Editing a minibinder against a MalT-like TPR domain

The target is a MalT-like TPR region domain-containing protein from a Deltaproteobacteria bacterium.

Target sequence: MAERHVRDLPPVPPQAYLRAVRAELAIGTLDEALSRSRRIGLHIYDARLCRLRGEAILMRDSSMIAQAEESFRKGIGIARSQSAKSWELRATTSLARLLAKEGKREEARAMLAEIYNWFTEGFDTADLKDARALLDELSA

Starting binder: RRERRRDRRDRRDEEQFRKFYHLILELFEADDESAVKILRKMKKFLKSSTSRNDRHREIKKEIIELLEEVIEIIKEFNEAERR

Computed backbone of the complex, before any changes:
Amino acid sequence: MAERHVRDLPPVPPQAYLRAVRAELAIGTLDEALSRSRRIGLHIYDARLCRLRGEAILMRDSSMIAQAEESFRKGIGIARSQSAKSWELRATTSLARLLAKEGKREEARAMLAEIYNWFTEGFDTADLKDARALLDELSA
Amino acid sequence: RRERRRDRRDRRDEEQFRKFYHLILELFEADDESAVKILRKMKKFLKSSTSRNDRHREIKKEIIELLEEVIEIIKEFNEAERR
């Protein structure tokens, strides 16, 4: 059937299609890992898993804003409860980008500034440079 | 004040937990490439540690499975970002 039939799928570049398929597989593995984490009560990586899940949701379908936001906020909450400030920064940066695209610039700026201002060193790291650049963009 | 086998075992367990805890702290600050290395160290640590009973061994097995899943996820995202 596939060899002899034009697909009814919308025209999508092969690279974009492959990203969506890989994102779907990644979400499956992320859900298995999060489920296992819950069963055994070991949440050491959950904050990063939730952030990556939010990114995968958007890679699968960029219109799934509410689902991605929920996953990012869950990651931020977990990182905060664990005092994992670098992971909180990464998740907050992801959420701030999403919020900025949705026109919620002041909310994005305020939350990113709060975690960014916790740091007193390491400003040459990629994570803090990315956050600074986004803060500057949101303040302009 | 006496040091019994139980006290020595508690001290040894405390030292092993401290070592594992330091790997967790390193993990919180790691980039993706470093994270894979640290997760592999954590997995190796668990595989080389002795189990006190079947429940302890079962829990360690579940933790090892979680670490393997996380490593796979990180590698998947690293491959996707290289484009």

All structures and outcomes here are computed predictions, untested by experiment.

With the starting binder as the baseline, what do E69D and F77N do? In the binder's third helix, Glu69 rests against target Ala33 and forms a salt bridge with Arg36, close to the like charge of Glu32. Binder Phe77 covers target Leu52, Glu55, Ala56 and Met59.

Prediction: The modelled interface deteriorates sharply, and the mutant cannot be placed reliably. A shorter acid may miss the arginine, and asparagine is probably a poor cover for a mostly hydrophobic patch, but the effects cannot be separated.

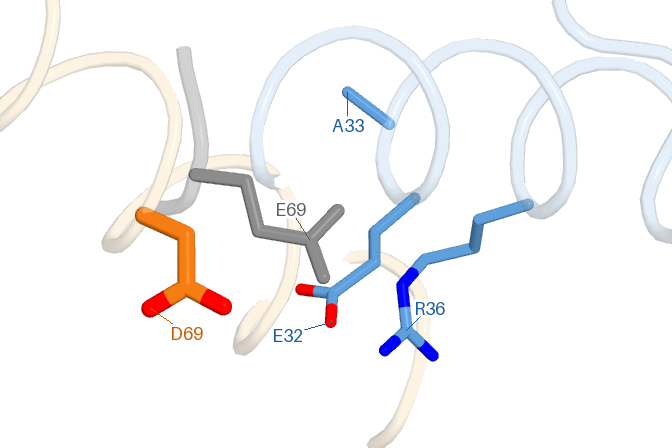
E69D overlaid on the baseline pose, with the old side chain gray, the new one orange and target Glu32, Ala33 and Arg36 blue. Here and below, any dashes link polar atoms that lie close in one sampled model; the text goes by what most predictions agree on, which may be fewer bonds.

Does D31N matter, given that Asp31, in a binder loop, only grazes target Arg90?

Prediction: Expected affinity is about the same, and the baseline stays. Asn31 brushes target Arg48 and Arg90, so the charge seems dispensable.

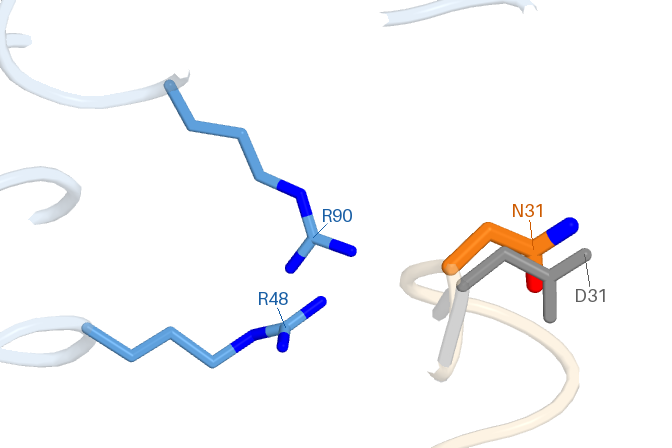
D31N beside target Arg48 and Arg90.

What about E62V and E76D in the third helix? Binder Glu62 forms salt bridges with target Arg36 and Arg39 and leans on Ile40, while binder Glu76 hardly reaches target Arg22 and Ala26.

Prediction: The pair is expected to reduce affinity greatly, and no dependable pose emerges. Valine cannot form those salt bridges, a plausible cause, although E76D may contribute.

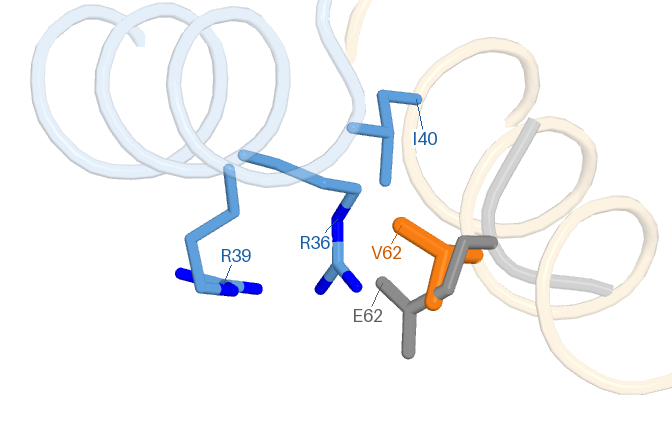
E62V overlaid on the baseline pose, with target Arg36, Arg39 and Ile40.

How does the binder's loop respond to A30E and D31E? Its Ala30 makes a backbone hydrogen bond to target Arg90, which its Asp31 only skims.

Prediction: The modelled interface deteriorates badly, leaving the binder's placement uncertain. Longer acids may crowd the loop or repel neighbouring acids, but there are no reliable contacts to confirm this.

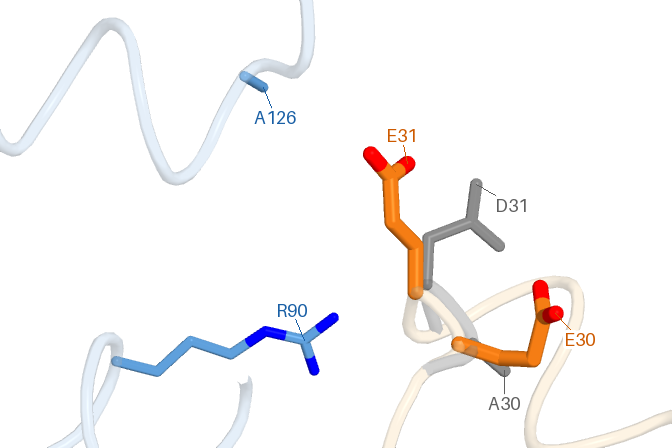
A30E and D31E overlaid on the baseline pose, with target Arg90 and Ala126.

What happens with F77L alone, where the binder's ring lies across target Leu52, Glu55, Ala56 and Met59?

Prediction: The modelled interface holds level, and Phe77 stays. Leu77 meets target Ala26, Leu52, Ala56 and Met59, suggesting that hydrophobic bulk serves without a ring. Elsewhere, binder Asp32 gains a salt bridge to target Arg51, and binder Glu79 loses its bridge to target Arg22.

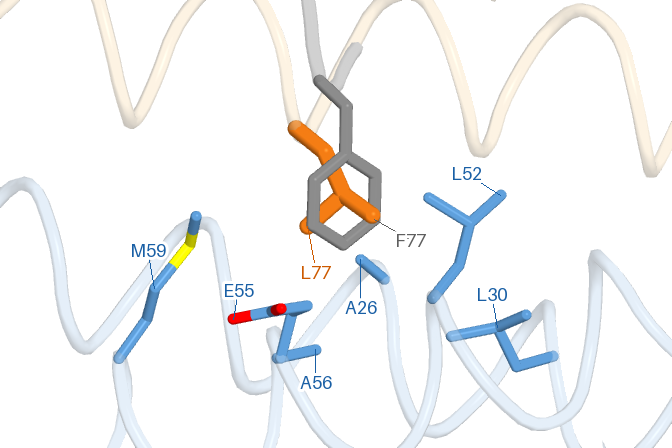
F77L among target Ala26, Leu52, Glu55, Ala56 and Met59.

What follows from E29V, E65I and R83E? Binder Glu29, in the first helix, hydrogen-bonds to target Ser86; binder Glu65, in the third, lies against target Arg36; and the binder's terminal Arg83 has no lasting partner.

Prediction: The modelled interface improves, and this mutant becomes the baseline. Val29 loses the hydrogen bond, Ile65 still lies against target Arg36, and Glu83 forms a salt bridge with target Arg22. The charge reversal is an appealing explanation, though it is not tested alone.

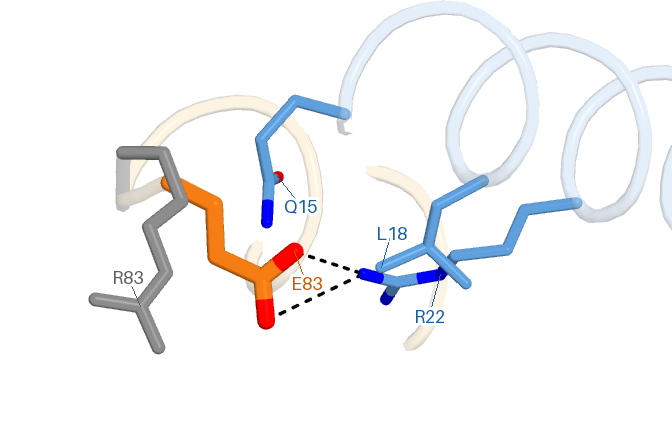
R83E near target Gln15, Leu18 and Arg22.

Does E76Q change things, when binder Glu76 makes only glancing contact with target Arg22?

Prediction: Expected affinity hardly moves, and the edit is set aside. Gln76 settles against target Ala26, apparently too small a gain to matter.

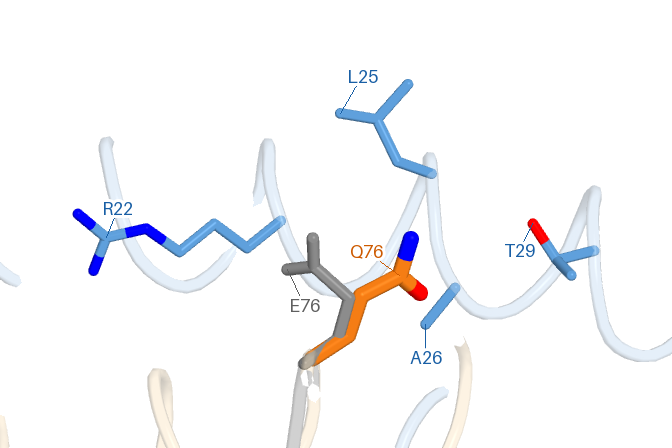
E76Q with target Arg22, Leu25, Ala26 and Thr29.

And A80L, late in the third helix, where binder Ala80 has no consistent contact with the target?

Prediction: This edit is expected to enhance affinity and joins the baseline. Leu80 nestles against target Arg19, Arg22 and Met59, with a backbone hydrogen bond to Arg19. The larger side chain probably buries methionine and the arginines' hydrocarbon stems, which alanine could not reach.

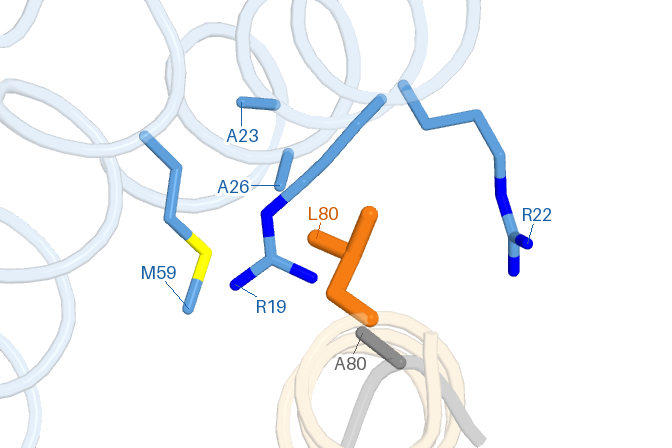
A80L with target Arg19, Arg22 and Met59.

What does R4P do in the binder's opening loop, where Arg4 has no regular target partner?

Prediction: The modelled interface is essentially unchanged, as is to be expected if the position lies outside it. Pro4 finds no partner either, and Arg4 stays.

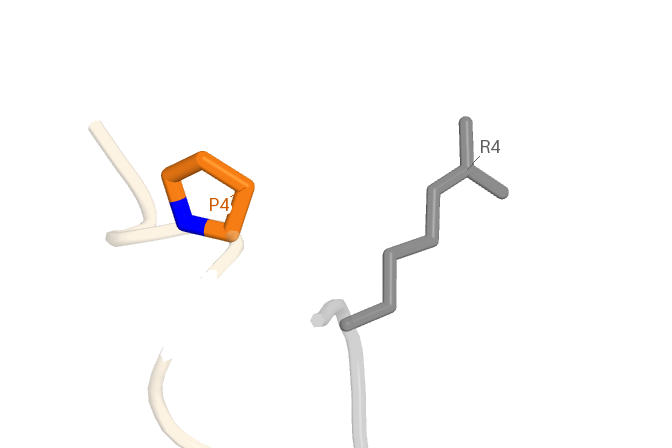
R4P, with the earlier binder overlaid on the new pose and no target residue near enough to draw.

How about L67Q, at a third-helix leucine with no persistent target contact?

Prediction: Expected affinity is reduced, so Leu67 remains. Gln67 grazes target Tyr45, which binder Leu66 now also meets, and binder Phe28 trades packing against target Trp87 for Ile44. Leucine may support the binder's own helical packing, shaping the interface indirectly.

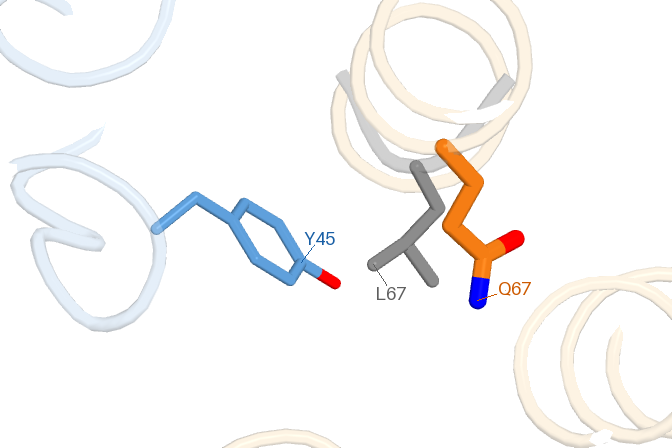
L67Q beside target Tyr45.

Where do L27Q, E69D and L80F lead? Binder Leu27, in the first helix, touches target Tyr45 and Trp87; binder Glu69 pairs with target Arg36; and binder Leu80 contacts target Arg19, Arg22 and Met59.

Prediction: The modelled interface deteriorates, and the mutant is dropped. Gln27 loses target Trp87, Asp69 loses its salt bridge while staying near target Glu32, and Phe80 loses target Arg19. Any of these could be responsible, and a new bridge from binder Glu83 to target Arg19 does not appear to compensate.

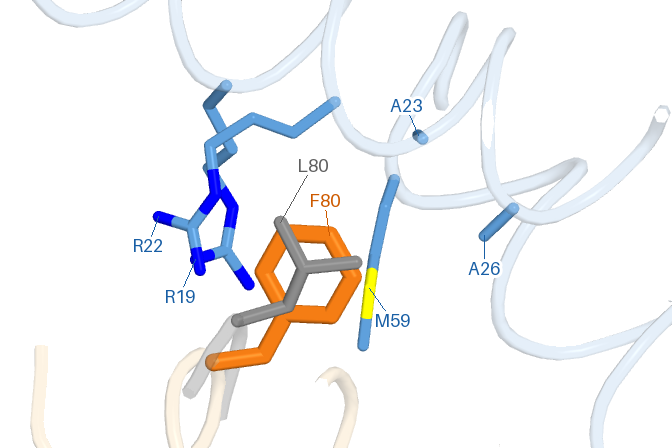
L80F with target Arg19, Arg22 and Met59.

What of E72P, F77A and E81R, all in the third helix? Binder Glu72 and Glu81 skim target Thr29 and Arg19 respectively, while binder Phe77 covers target Leu52, Ala56 and Met59.

Prediction: A large reduction in affinity is expected, and the baseline stands. Pro72 has no stable contact, Ala77 scarcely reaches target Leu52, and Arg81 approaches the like charges of target Arg51 and Arg90. A disturbed helix, lost packing and repulsion may all contribute.

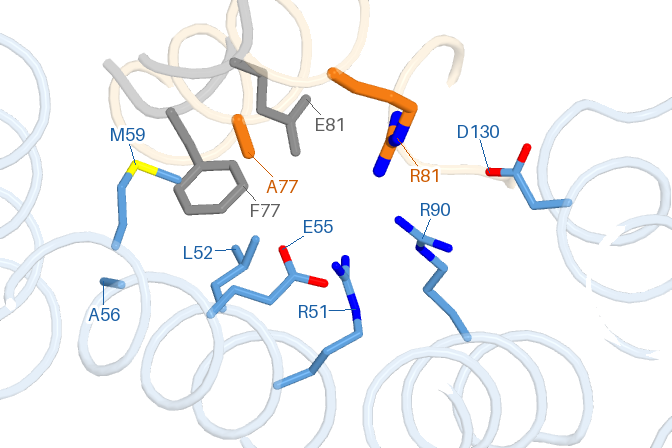
F77A and E81R with target Arg51, Leu52, Ala56, Met59 and Arg90.

How do I24Q, L27M and I63V fare? The binder's first helix sets Ile24 against target Ile44 and Leu27 against target Tyr45 and Trp87; its third sets Ile63 against target Leu42.

Prediction: Modelled affinity is comparable, and none is adopted. Gln24 only brushes target Ile44, Met27 retains target Tyr45 alone, and Val63 keeps target Leu42. New packing, such as binder Leu66 on target Tyr45, may offset the losses.

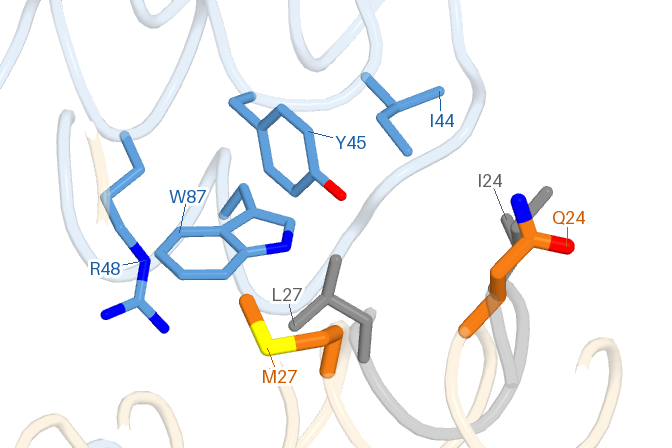
L27M and I24Q with target Ile44, Tyr45, Arg48 and Trp87.

Does length matter in E79D, where third-helix Glu79 forms a salt bridge with target Arg22?

Prediction: The modelled interface holds steady, and Glu79 is retained. Asp79 makes the same bridge, perhaps because the flexible arginine accommodates either acid.

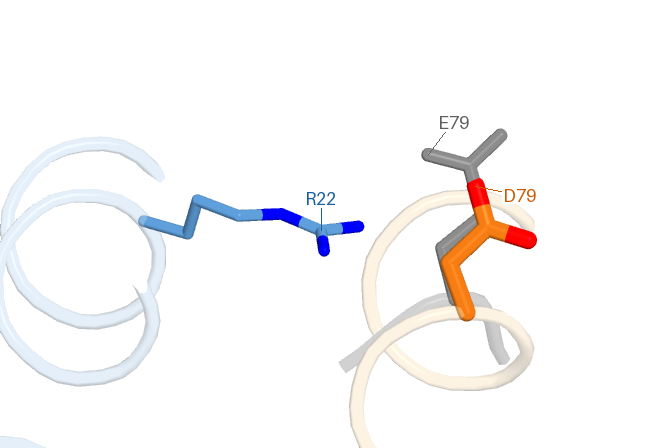
E79D beside target Arg22.

What comes of E69D, E76R and F77Y? In this baseline, binder Glu69 and Glu76 form salt bridges with target Arg36 and Arg22 respectively, and binder Phe77 occupies its hydrophobic patch.

Prediction: The modelled interface deteriorates severely, so the edits are discarded. Both bridges vanish, as does the one from binder Glu79 to target Arg22. Asp69 remains near target Glu32, Arg76 lies on target Leu25 and Ala26, and Tyr77 meets target Leu52, Glu55 and Met59. Lost charge pairing and the cost of burying a hydroxyl are both plausible causes.

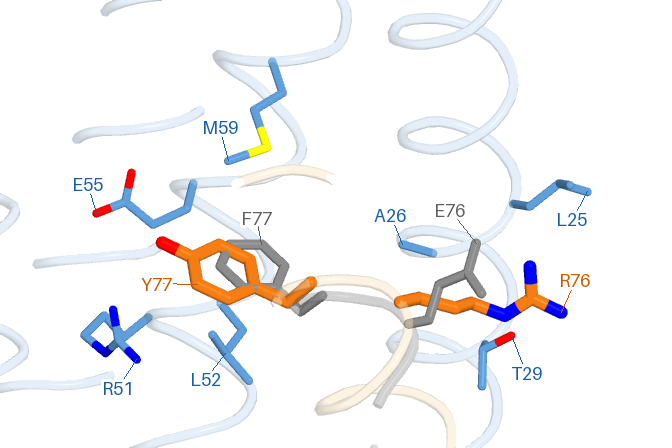
F77Y and E76R with target Leu25, Ala26, Leu52, Glu55 and Met59.

What if F77L comes with L80M? Binder Phe77 and Leu80 share target Met59, the former also touching target Leu52 and Ala56, the latter target Arg19 and Arg22.

Prediction: Little change in affinity is expected, and the baseline stays. Leu77 keeps only target Leu52, while Met80 preserves leucine's contacts and adds target Ala23. Both sites seem to tolerate some other sizeable hydrophobic side chains.

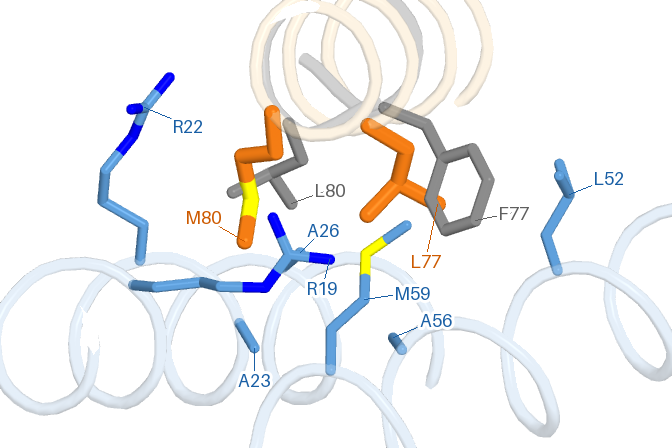
L80M and F77L with target Arg19, Arg22, Ala23, Leu52 and Met59.

What do V70M and I74T bring to the third helix? Binder Val70 sits against target Tyr45 and Leu49, and binder Ile74 just reaches target Arg48.

Prediction: Together they are expected to enhance affinity, and both are kept. Met70 holds target Tyr45 but loses Leu49, and Thr74 hydrogen-bonds to that tyrosine. Binder Phe28 and Leu66 gain packing against target Ile44 and Leu42 respectively. The hydrogen bond may help, although neither edit is isolated.

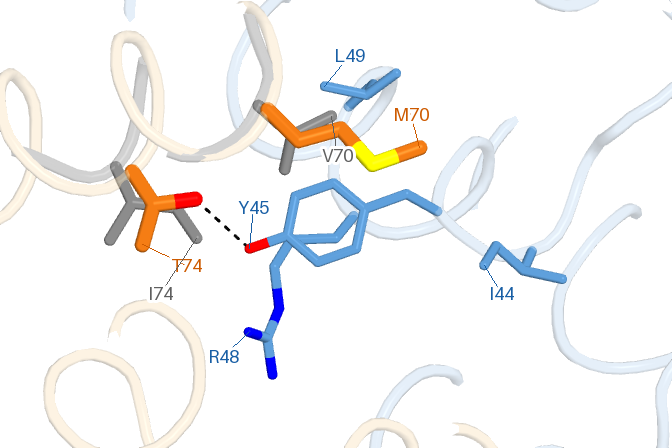
V70M and I74T with target Ile44, Tyr45, Arg48 and Leu49.

The best design overall carries E29V, E65I, V70M, I74T, A80L and R83E. Its interface is confidently modelled and greatly improved over the start.

Final binder: RRERRRDRRDRRDEEQFRKFYHLILELFVADDESAVKILRKMKKFLKSSTSRNDRHREIKKEIIILLEEMIEITKEFNELERE

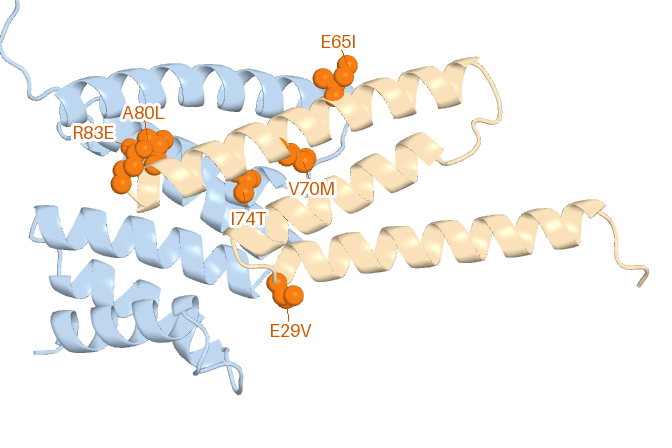
The final complex, with the target pale blue, the binder pale orange and side chains that differ from the start as orange spheres.

So what does this target want? The predictions favor hydrophobic packing flanked by acids. Binder Leu27 and Phe28 cover the region around target Ile44, Tyr45 and Trp87, while binder Ile63, Leu66, Met70 and Ile73 line the third helix's contact face and Thr74 offers target Tyr45 a hydrogen bond. Binder position 77 suits phenylalanine or leucine, and position 80 leucine or methionine. The binder's acids at 32, 62, 69, 76, 79 and 83 pair with the target's arginines, notably Arg22 and Arg36.

The predictions disfavor glutamine at binder position 67, even though leucine there makes no steady contact. They also counsel against small or polar residues at 77, aspartate at 69, losing the acid at 62, paired glutamates at 30 and 31, proline at 72 and arginine at 76 or 81, although these warnings all come from mutants with several edits.